The binder covers a helix and its neighbouring loops on a DUF2249 domain-containing protein from Betaproteobacteria. This surface has an exposed patch of methionine, proline and aromatic side chains, bordered by aspartates and glutamines.

Target sequence: MNATTIDRIVVPTVPREQRHATIFARFDALAVGGAFEILNDHDPMPLYFQFDQLRAGQFTWDYLQRGPEEFLVRIGRTRAGAAAGAVENCGDDSTSGCACSGT

Starting binder, a helical miniprotein of 93 residues: SKIEAYQELFRRLRALKKVDVRKVFRQLKNLTREMLAGGDYSEEFKVFERRMEELMKKNERKARAGKLSPRRLVRQIIRDFRRAQAEAFKNAN

Here is the predicted structure of the unmutated complex.
């Protein structure tokens, strides 16, 4: 039984200037269908904005716990993206039906 | 949820037949404020507001020039907004 292998980043333990890079490195290492968790002491909306800009159509964002003291979010990878730049191809006038992913 | 409201606002903006640029920017700024409620992002939000003012003026000039359809103008505004939002908060959390 391997109960200690939960793929989770405890965000407050990561130096502030390294949080973005650490979380995105973990996301980019996921296989399609994979996921990891982030645990934060407040709602991590700034991180959502980063994913929305840089990985649109490639991720899921699900609250497993929604405060008030701890926010636990599961971030999943729904498809492989080429690079952050590929996101711009999806974000245009047609995004109501988003052609970038089938999710 | 906050995310559903965020995506719904974009959908509503894309359906506009006539674009009031100042109103659109006000709506986007207000939504960002609501999504950040409960956290301490006051410094980042000040940077964001200043950038949004610059982008609003830029997009007002483009709207006045009449070279973009409403749909294309909204697309540009949303692109500018998402970039500004991501940039302003990139080091938060």
């Amino acid at each position: 039984m391997n109960a200690t292998t939960i793929d989770r980043i405890v965000v407050p333990t990561v130096p502030r200037e390294q949080r973005h890079a650490t979380i995105f490195a973990r996301f980019d290492a996921l296989a399609v269908g994979g996921a990891f968790e982030i645990l934060n002491d407040h709602d991590p909306m700034p991180l959502y904005f980063q994913f929305d800009q840089l990985r649109a159509g490639q991720f899921t964002w699900d609250y497993l716990q929604r405060g008030p003291e701890e926010f636990l979010v599961r971030i999943g990878r729904t498809r492989a993206g080429a690079a952050a730049g590929a996101v711009e191809n999806c974000g245009d006038d047609s995004t109501s039906g988003c052609a970038c992913s089938g999710t | 949820s906050k995310i559903e409201a965020y995506q719904e606002l974009f959908r509503r903006l894309r359906a506009l037949k006539k674009v009031d640029v100042r109103k659109v920017f006000r709506q986007l700024k207000n939504l960002t404020r609501e999504m950040l409620a409960g956290g301490d992002y006051s410094e980042e939000f000040k940077v964001f507001e200043r950038r949004m003012e610059e982008l609003m003026k830029k997009n007002e000039r483009k709207a006045r020039a009449g070279k973009l359809s409403p749909r294309r103008l909204v697309r540009q505004i949303i692109r500018d907004f998402r970039r500004a939002q991501a940039e302003a908060f990139k080091n938060a959390n």

The target's M45, P46, Y48 and F49 form the patch, and binder residues including I3, M35, L36 and F89 lie against it. At the border, target D43 and D52 form salt bridges with binder K2 and R82, respectively. All structures and changes in binding here come from prediction, not measurement. Each design is compared with the parent sequence, the best one so far.

## Design 1: positions 6, 14, 36, 89

Together, Y6E, R14G, L36Y and F89L are predicted to be severely damaging. No reliable complex emerges, so only the old contacts offer clues. Binder Y6 hydrogen-bonds to target D52, which glutamate might repel, while binder L36 and F89 both cover target P46 and F49.

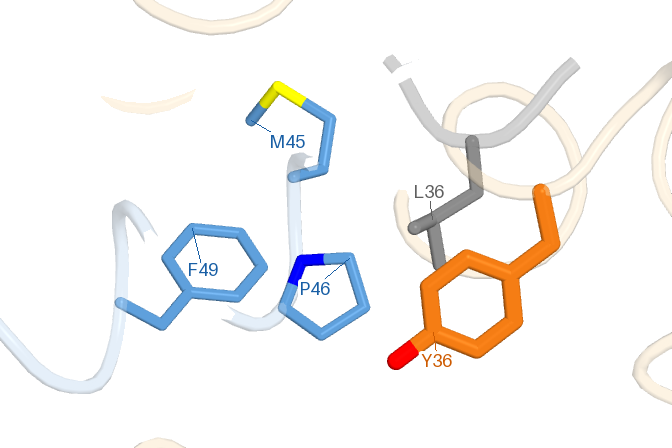
L36Y is shown with the old side chain gray, the new one orange, and target M45, P46 and F49 blue. Only one of the repeated predictions is pictured each time, with dashes for its possible hydrogen bonds; the text goes by what most predictions agree on, which may be fewer bonds.

## Design 2: positions 3, 14, 75, 82

The design with I3V, R14Q, R75E and R82H scores far below the parent sequence. Its placement is uncertain. The mutations shorten binder I3, which rests on target Y48 and W61, and replace arginines paired with target D93 and D52, but their effects cannot be separated.

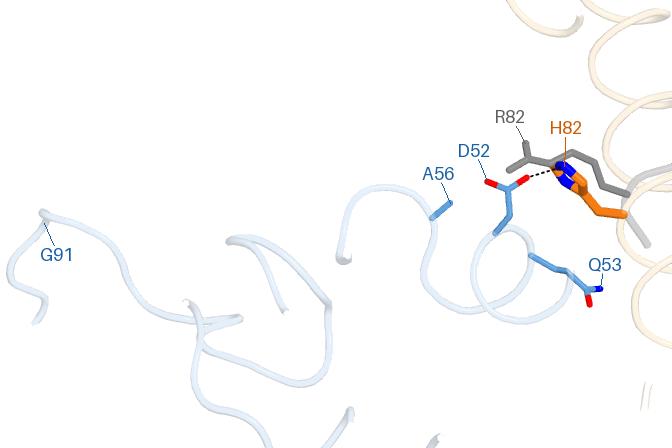
R82H appears beside target D52, Q53 and A56.

## Design 3: positions 86, 89

A86N and F89E are expected to reduce affinity sharply. In the parent sequence, binder A86 sits against target Q53, and binder F89 covers target P46 and F49. There is no dependable new structure, but a charge on that nonpolar surface is plausibly costly.

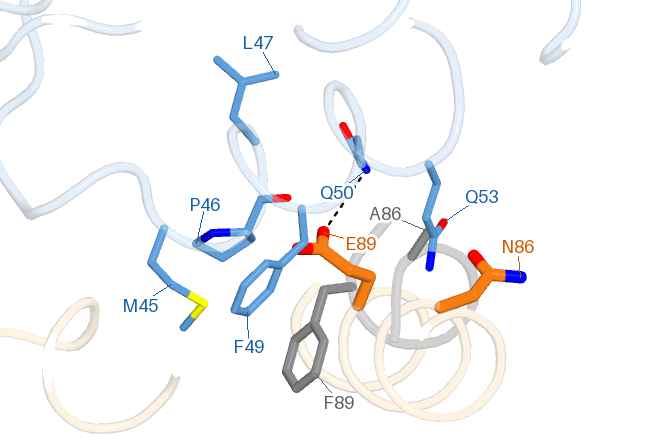
F89E and A86N are drawn with target P46, F49, Q50 and Q53.

## Design 4: positions 36, 85

Pairing L36F with Q85F is predicted to be highly damaging. Both original side chains already touch target F49. Two added rings may crowd it, although the variant cannot be placed well enough to tell.

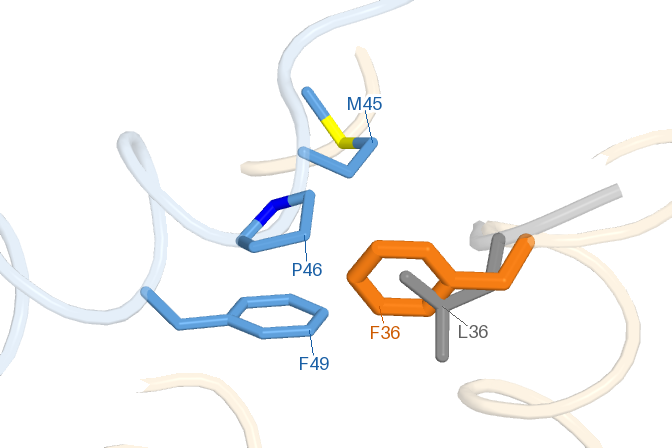
L36F is overlaid on the parent's pose near target M45, P46 and F49.

## Design 5: positions 3, 83, 89, 91

With I3F, R83Y, F89W and N91T, the binder scores far below the parent sequence. No clear binding mode results. Binder R83 and N91 only graze the target, whereas I3 and F89 sit on the hydrophobic patch, where extra bulk may fit poorly.

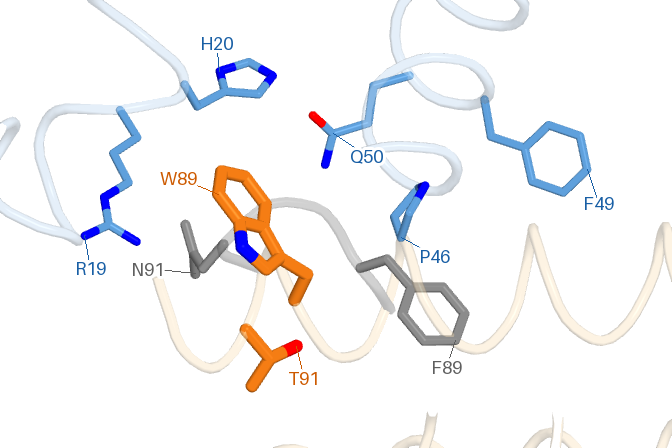
F89W and N91T are shown with target R19, H20, P46 and F49.

## Design 6: positions 6, 71, 75, 82

Y6L, R71E, R75K and R82S are expected to reduce affinity greatly. The new contacts are unknown. Binder Y6 and R82 both engage target D52, so removing the tyrosine's hydroxyl and the arginine's charge together may leave that aspartate poorly partnered.

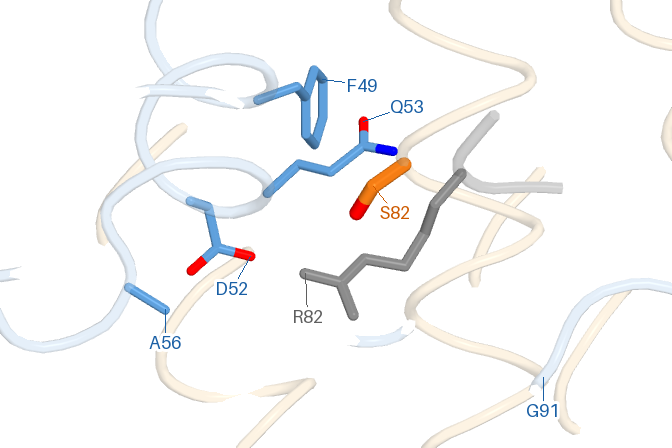
R82S appears with target F49, D52 and Q53.

## Design 7: positions 6, 43

Y6K and E43K are expected to enhance affinity, and both are carried forward into a new parent sequence. Like the tyrosine, binder K6 lies against target Y48, but it also hydrogen-bonds to that residue and forms a salt bridge with target D52. Lysine's hydrocarbon stem and charged tip suit a ring beside an acid.

Binder position 43 has no persistent target contact before or after, making Y6K the likelier contributor, though it is not tested alone. Elsewhere, binder L36 and N93 gain contacts with target M45 and R19, while binder Y41 and R82 each lose a hydrogen bond.

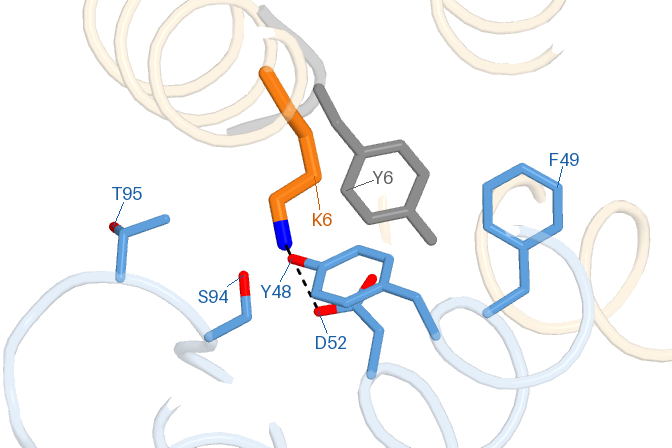
Y6K is drawn beside target Y48, F49 and D52.

## Design 8: positions 3, 6, 10, 79

Combining I3N, K6Y, F10R and R79K is predicted to be very damaging. The binder shifts, its N3 lacks isoleucine's contact with target W61, and its Y6 trades the salt bridge to target D52 for a hydrogen bond. Binder R10 bridges to D52 instead and binder Q7 gains hydrogen bonds, apparently without compensating.

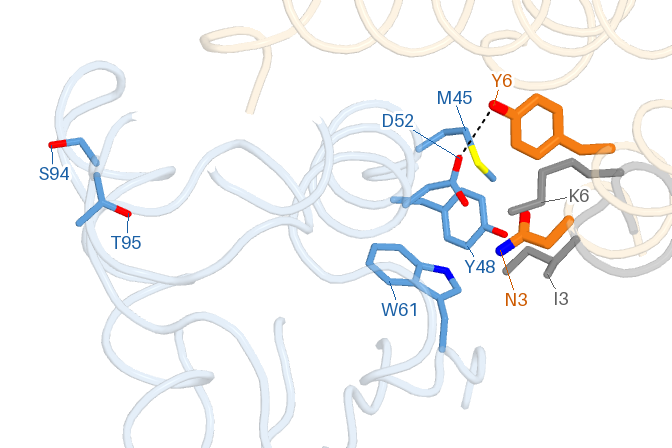
K6Y and I3N are shown with target Y48, D52 and W61.

## Design 9: positions 7, 82

Q7M and R82N are predicted to be tolerated, scoring about level with the parent sequence, which is retained. Binder position 7 stays clear of the target. Binder N82 only brushes target D52 and Q53, and binder K6 leaves target Y48 as the pose moves. The R82 salt bridge thus seems dispensable in this background.

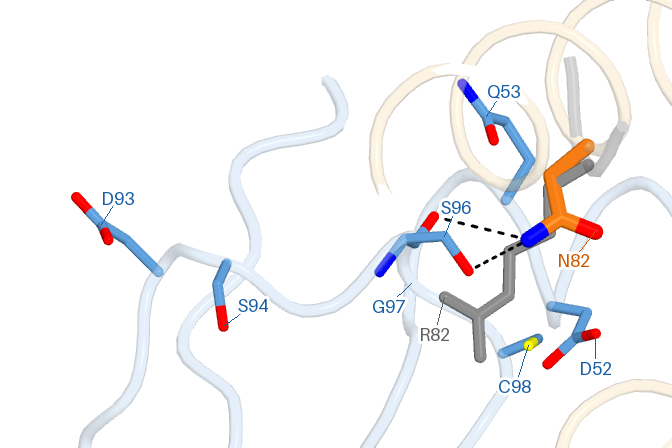
R82N appears near target D52, Q53 and S94.

## Design 10: positions 3, 82, 83, 85

I3M, R82Y, R83F and Q85Y give a design that scores far below the parent sequence. The original helix 4 residues meet target F49, D52 and Q53. Three aromatic replacements may be too bulky for this partly polar edge, though no trustworthy complex is available to check.

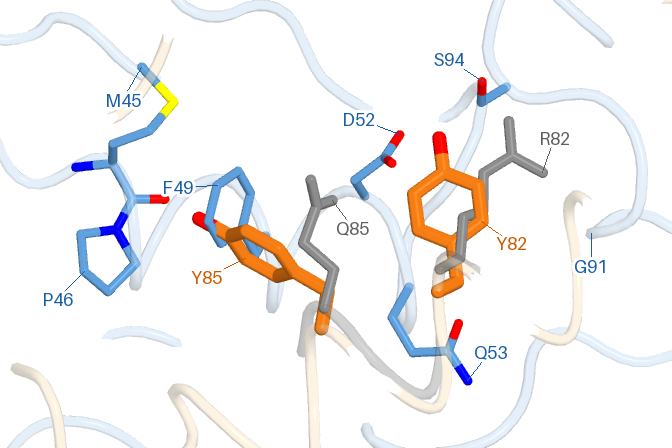
R82Y and Q85Y are overlaid on the parent's pose beside target F49, D52 and Q53.

## Design 11: positions 7, 75, 85, 86

The mutations Q7M, R75K, Q85S and A86E are expected to reduce affinity substantially. Binder position 75 loses its salt bridge to target D92. However, binder S85 still touches target F49, binder E86 lies against target Q50 and Q53, and contacts form elsewhere. The structure does not readily explain so large a drop.

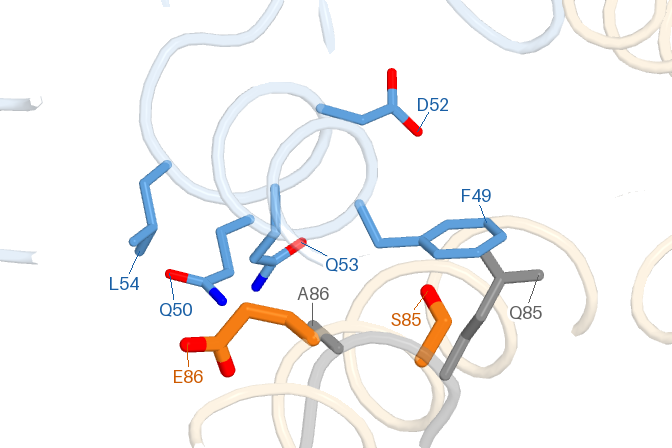
A86E and Q85S are drawn with target F49, Q50 and Q53.

## Design 12: positions 6, 35

K6F with M35A is predicted to be strongly damaging. In a shifted pose, binder F6 meets target M45 and F49 instead of Y48 and D52. Binder M35 spans target M45, Y48 and F49, whereas alanine scarcely reaches M45. Both the lost charge pair and the lost packing probably matter.

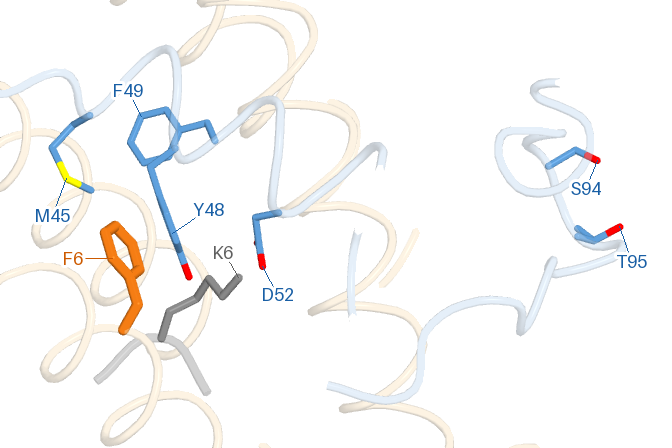
K6F is shown among target M45, Y48, F49 and D52.

## Design 13: positions 10, 36

Carrying F10Q and L36F, the binder scores far below the parent sequence. Its position on the target is unresolved. Binder L36 fits against target M45, P46 and F49, where a ring may be awkward. Binder F10 has no lasting target contact, but could support the binder's own fold.

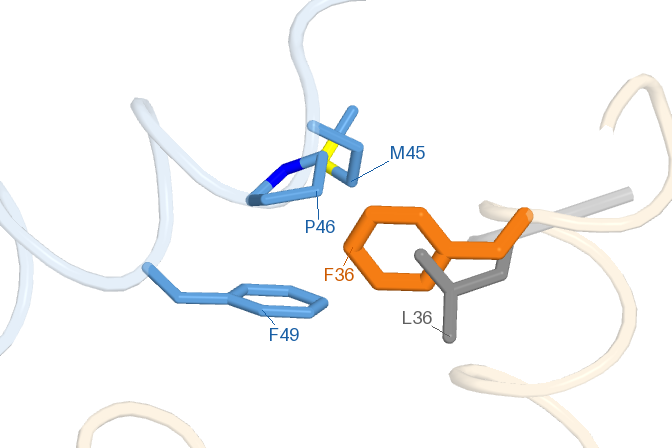
L36F is superimposed on the parent's pose with target M45, P46 and F49.

## Design 14: positions 3, 14, 82, 91

I3A, R14E, R82M and N91Q are expected to reduce affinity markedly. Binder A3 keeps target Y48 but misses W61, binder M82 touches target D52 without a salt bridge, and binder K6 slips off Y48. Since design 9 tolerates similar losses at positions 82 and 6, suspicion falls more on the shortened residue 3 or the charge reversal at 14.

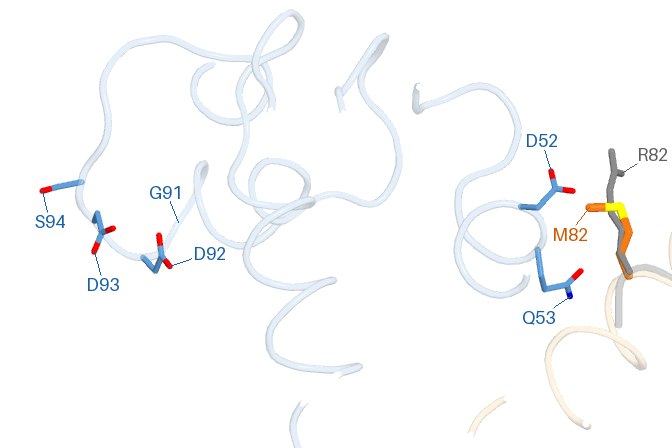
R82M appears beside target D52, Q53 and S94.

## Design 15: positions 14, 36, 92, 93

The set R14N, L36F, A92F and N93D is predicted to be severely damaging. Binder F36 keeps leucine's partners, and binder F92 newly reaches target R19, H20, I23 and L47. Yet binder position 93 loses its hydrogen bonds, and the pose shifts, separating binder K2 from target D43 and M45. New packing at one end may come at the other's expense.

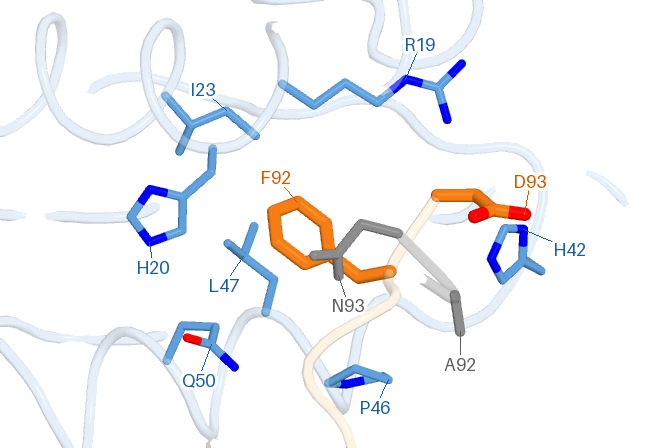
N93D and A92F are drawn with target R19, H20, I23, P46 and L47.

## Design 16: positions 6, 10

K6R and F10W are predicted to be tolerated, with no clear gain, so neither is kept. Binder R6 preserves the packing on target Y48 and the salt bridge to D52 despite a shift, while binder W10 makes no stable target contact. Either long, positive side chain appears to suit position 6.

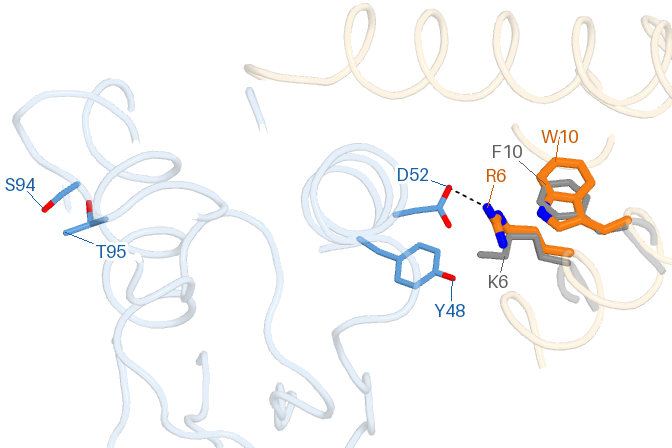
K6R and F10W are shown with target Y48 and D52.

## Design 17: positions 14, 75, 82, 86

A design bearing R14I, R75F, R82M and A86S scores far below the parent sequence. Salt bridges to target D92 and D52 give way to packing, by binder F75 on the target's C-terminal cysteines and binder M82 on target D52 and Q53. The binder shifts, and its position 86 loses a backbone hydrogen bond to target Q50. These polar losses may add up.

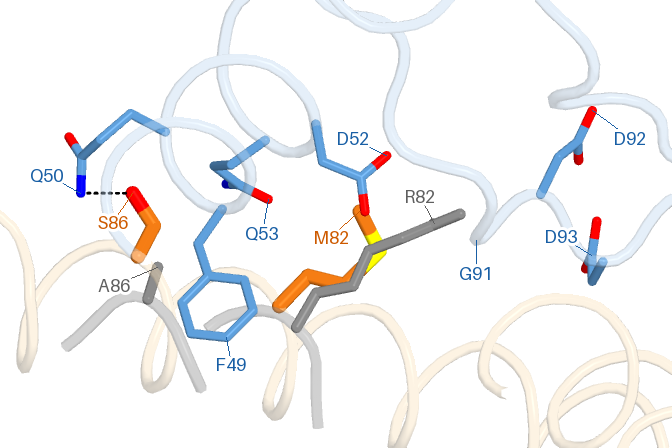
R82M and A86S appear with target Q50, D52 and Q53.

## Design 18: positions 2, 7, 71, 91

K2R, Q7K, R71K and N91E are predicted to be advantageous, and all are kept. Binder R2 retains lysine's salt bridge to target D43 and packing on M45, and adds a hydrogen bond to target Y63, although it approaches the like-charged target R66. Arginine's broad tip can serve several partners at once.

The other new residues make no steady target contact, which points to K2R without isolating it. As the pose adjusts, binder A86 gains target F49, while binder K6 and N93 lose hydrogen bonds to target Y48 and R19.

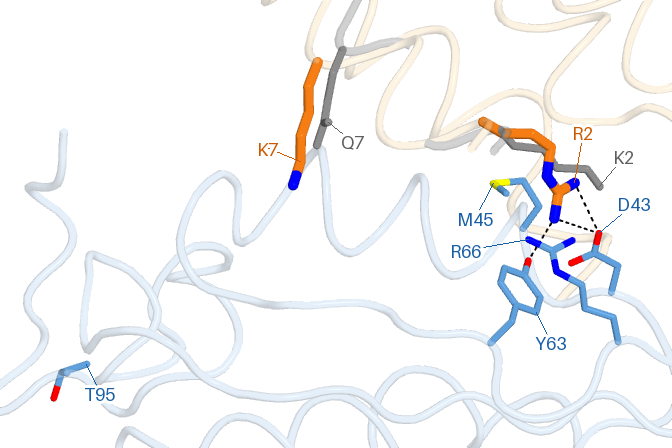
K2R and Q7K are drawn with target D43, M45, Y63 and R66.

## What the target favors

Design 18 is the best overall and scores far above the start, with a confidently predicted interface. It carries K2R, Y6K, Q7K, E43K, R71K and N91E.

Final sequence: SRIEAKKELFRRLRALKKVDVRKVFRQLKNLTREMLAGGDYSKEFKVFERRMEELMKKNERKARAGKLSPKRLVRQIIRDFRRAQAEAFKEAN

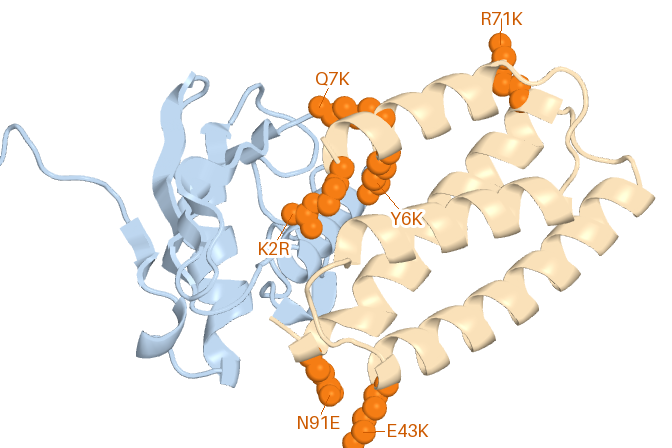
The final complex shows the target in pale blue, the binder in pale orange and the mutated side chains as orange spheres.

The predictions favor long, positive side chains facing the target's border aspartates: arginine at binder position 2 for D43, and lysine or arginine at position 6 for D52. Binder R82 also pairs with D52, but asparagine is tolerated there alongside K6.

Over the hydrophobic patch, they favor keeping the binder's original nonpolar residues: I3 against target Y48 and W61, M35 and L36 against target M45 and F49, and F89 against target P46 and F49. Binder Q85 and the small A86 complete the packing around F49, while binder Y41, A92 and N93 meet target P46.

The predictions discourage enlarging, shrinking or adding polarity to the central nonpolar residues, and loading helix 4 with more aromatic rings. Because every design combines mutations, these warnings apply more firmly to the combinations than to any single substitution.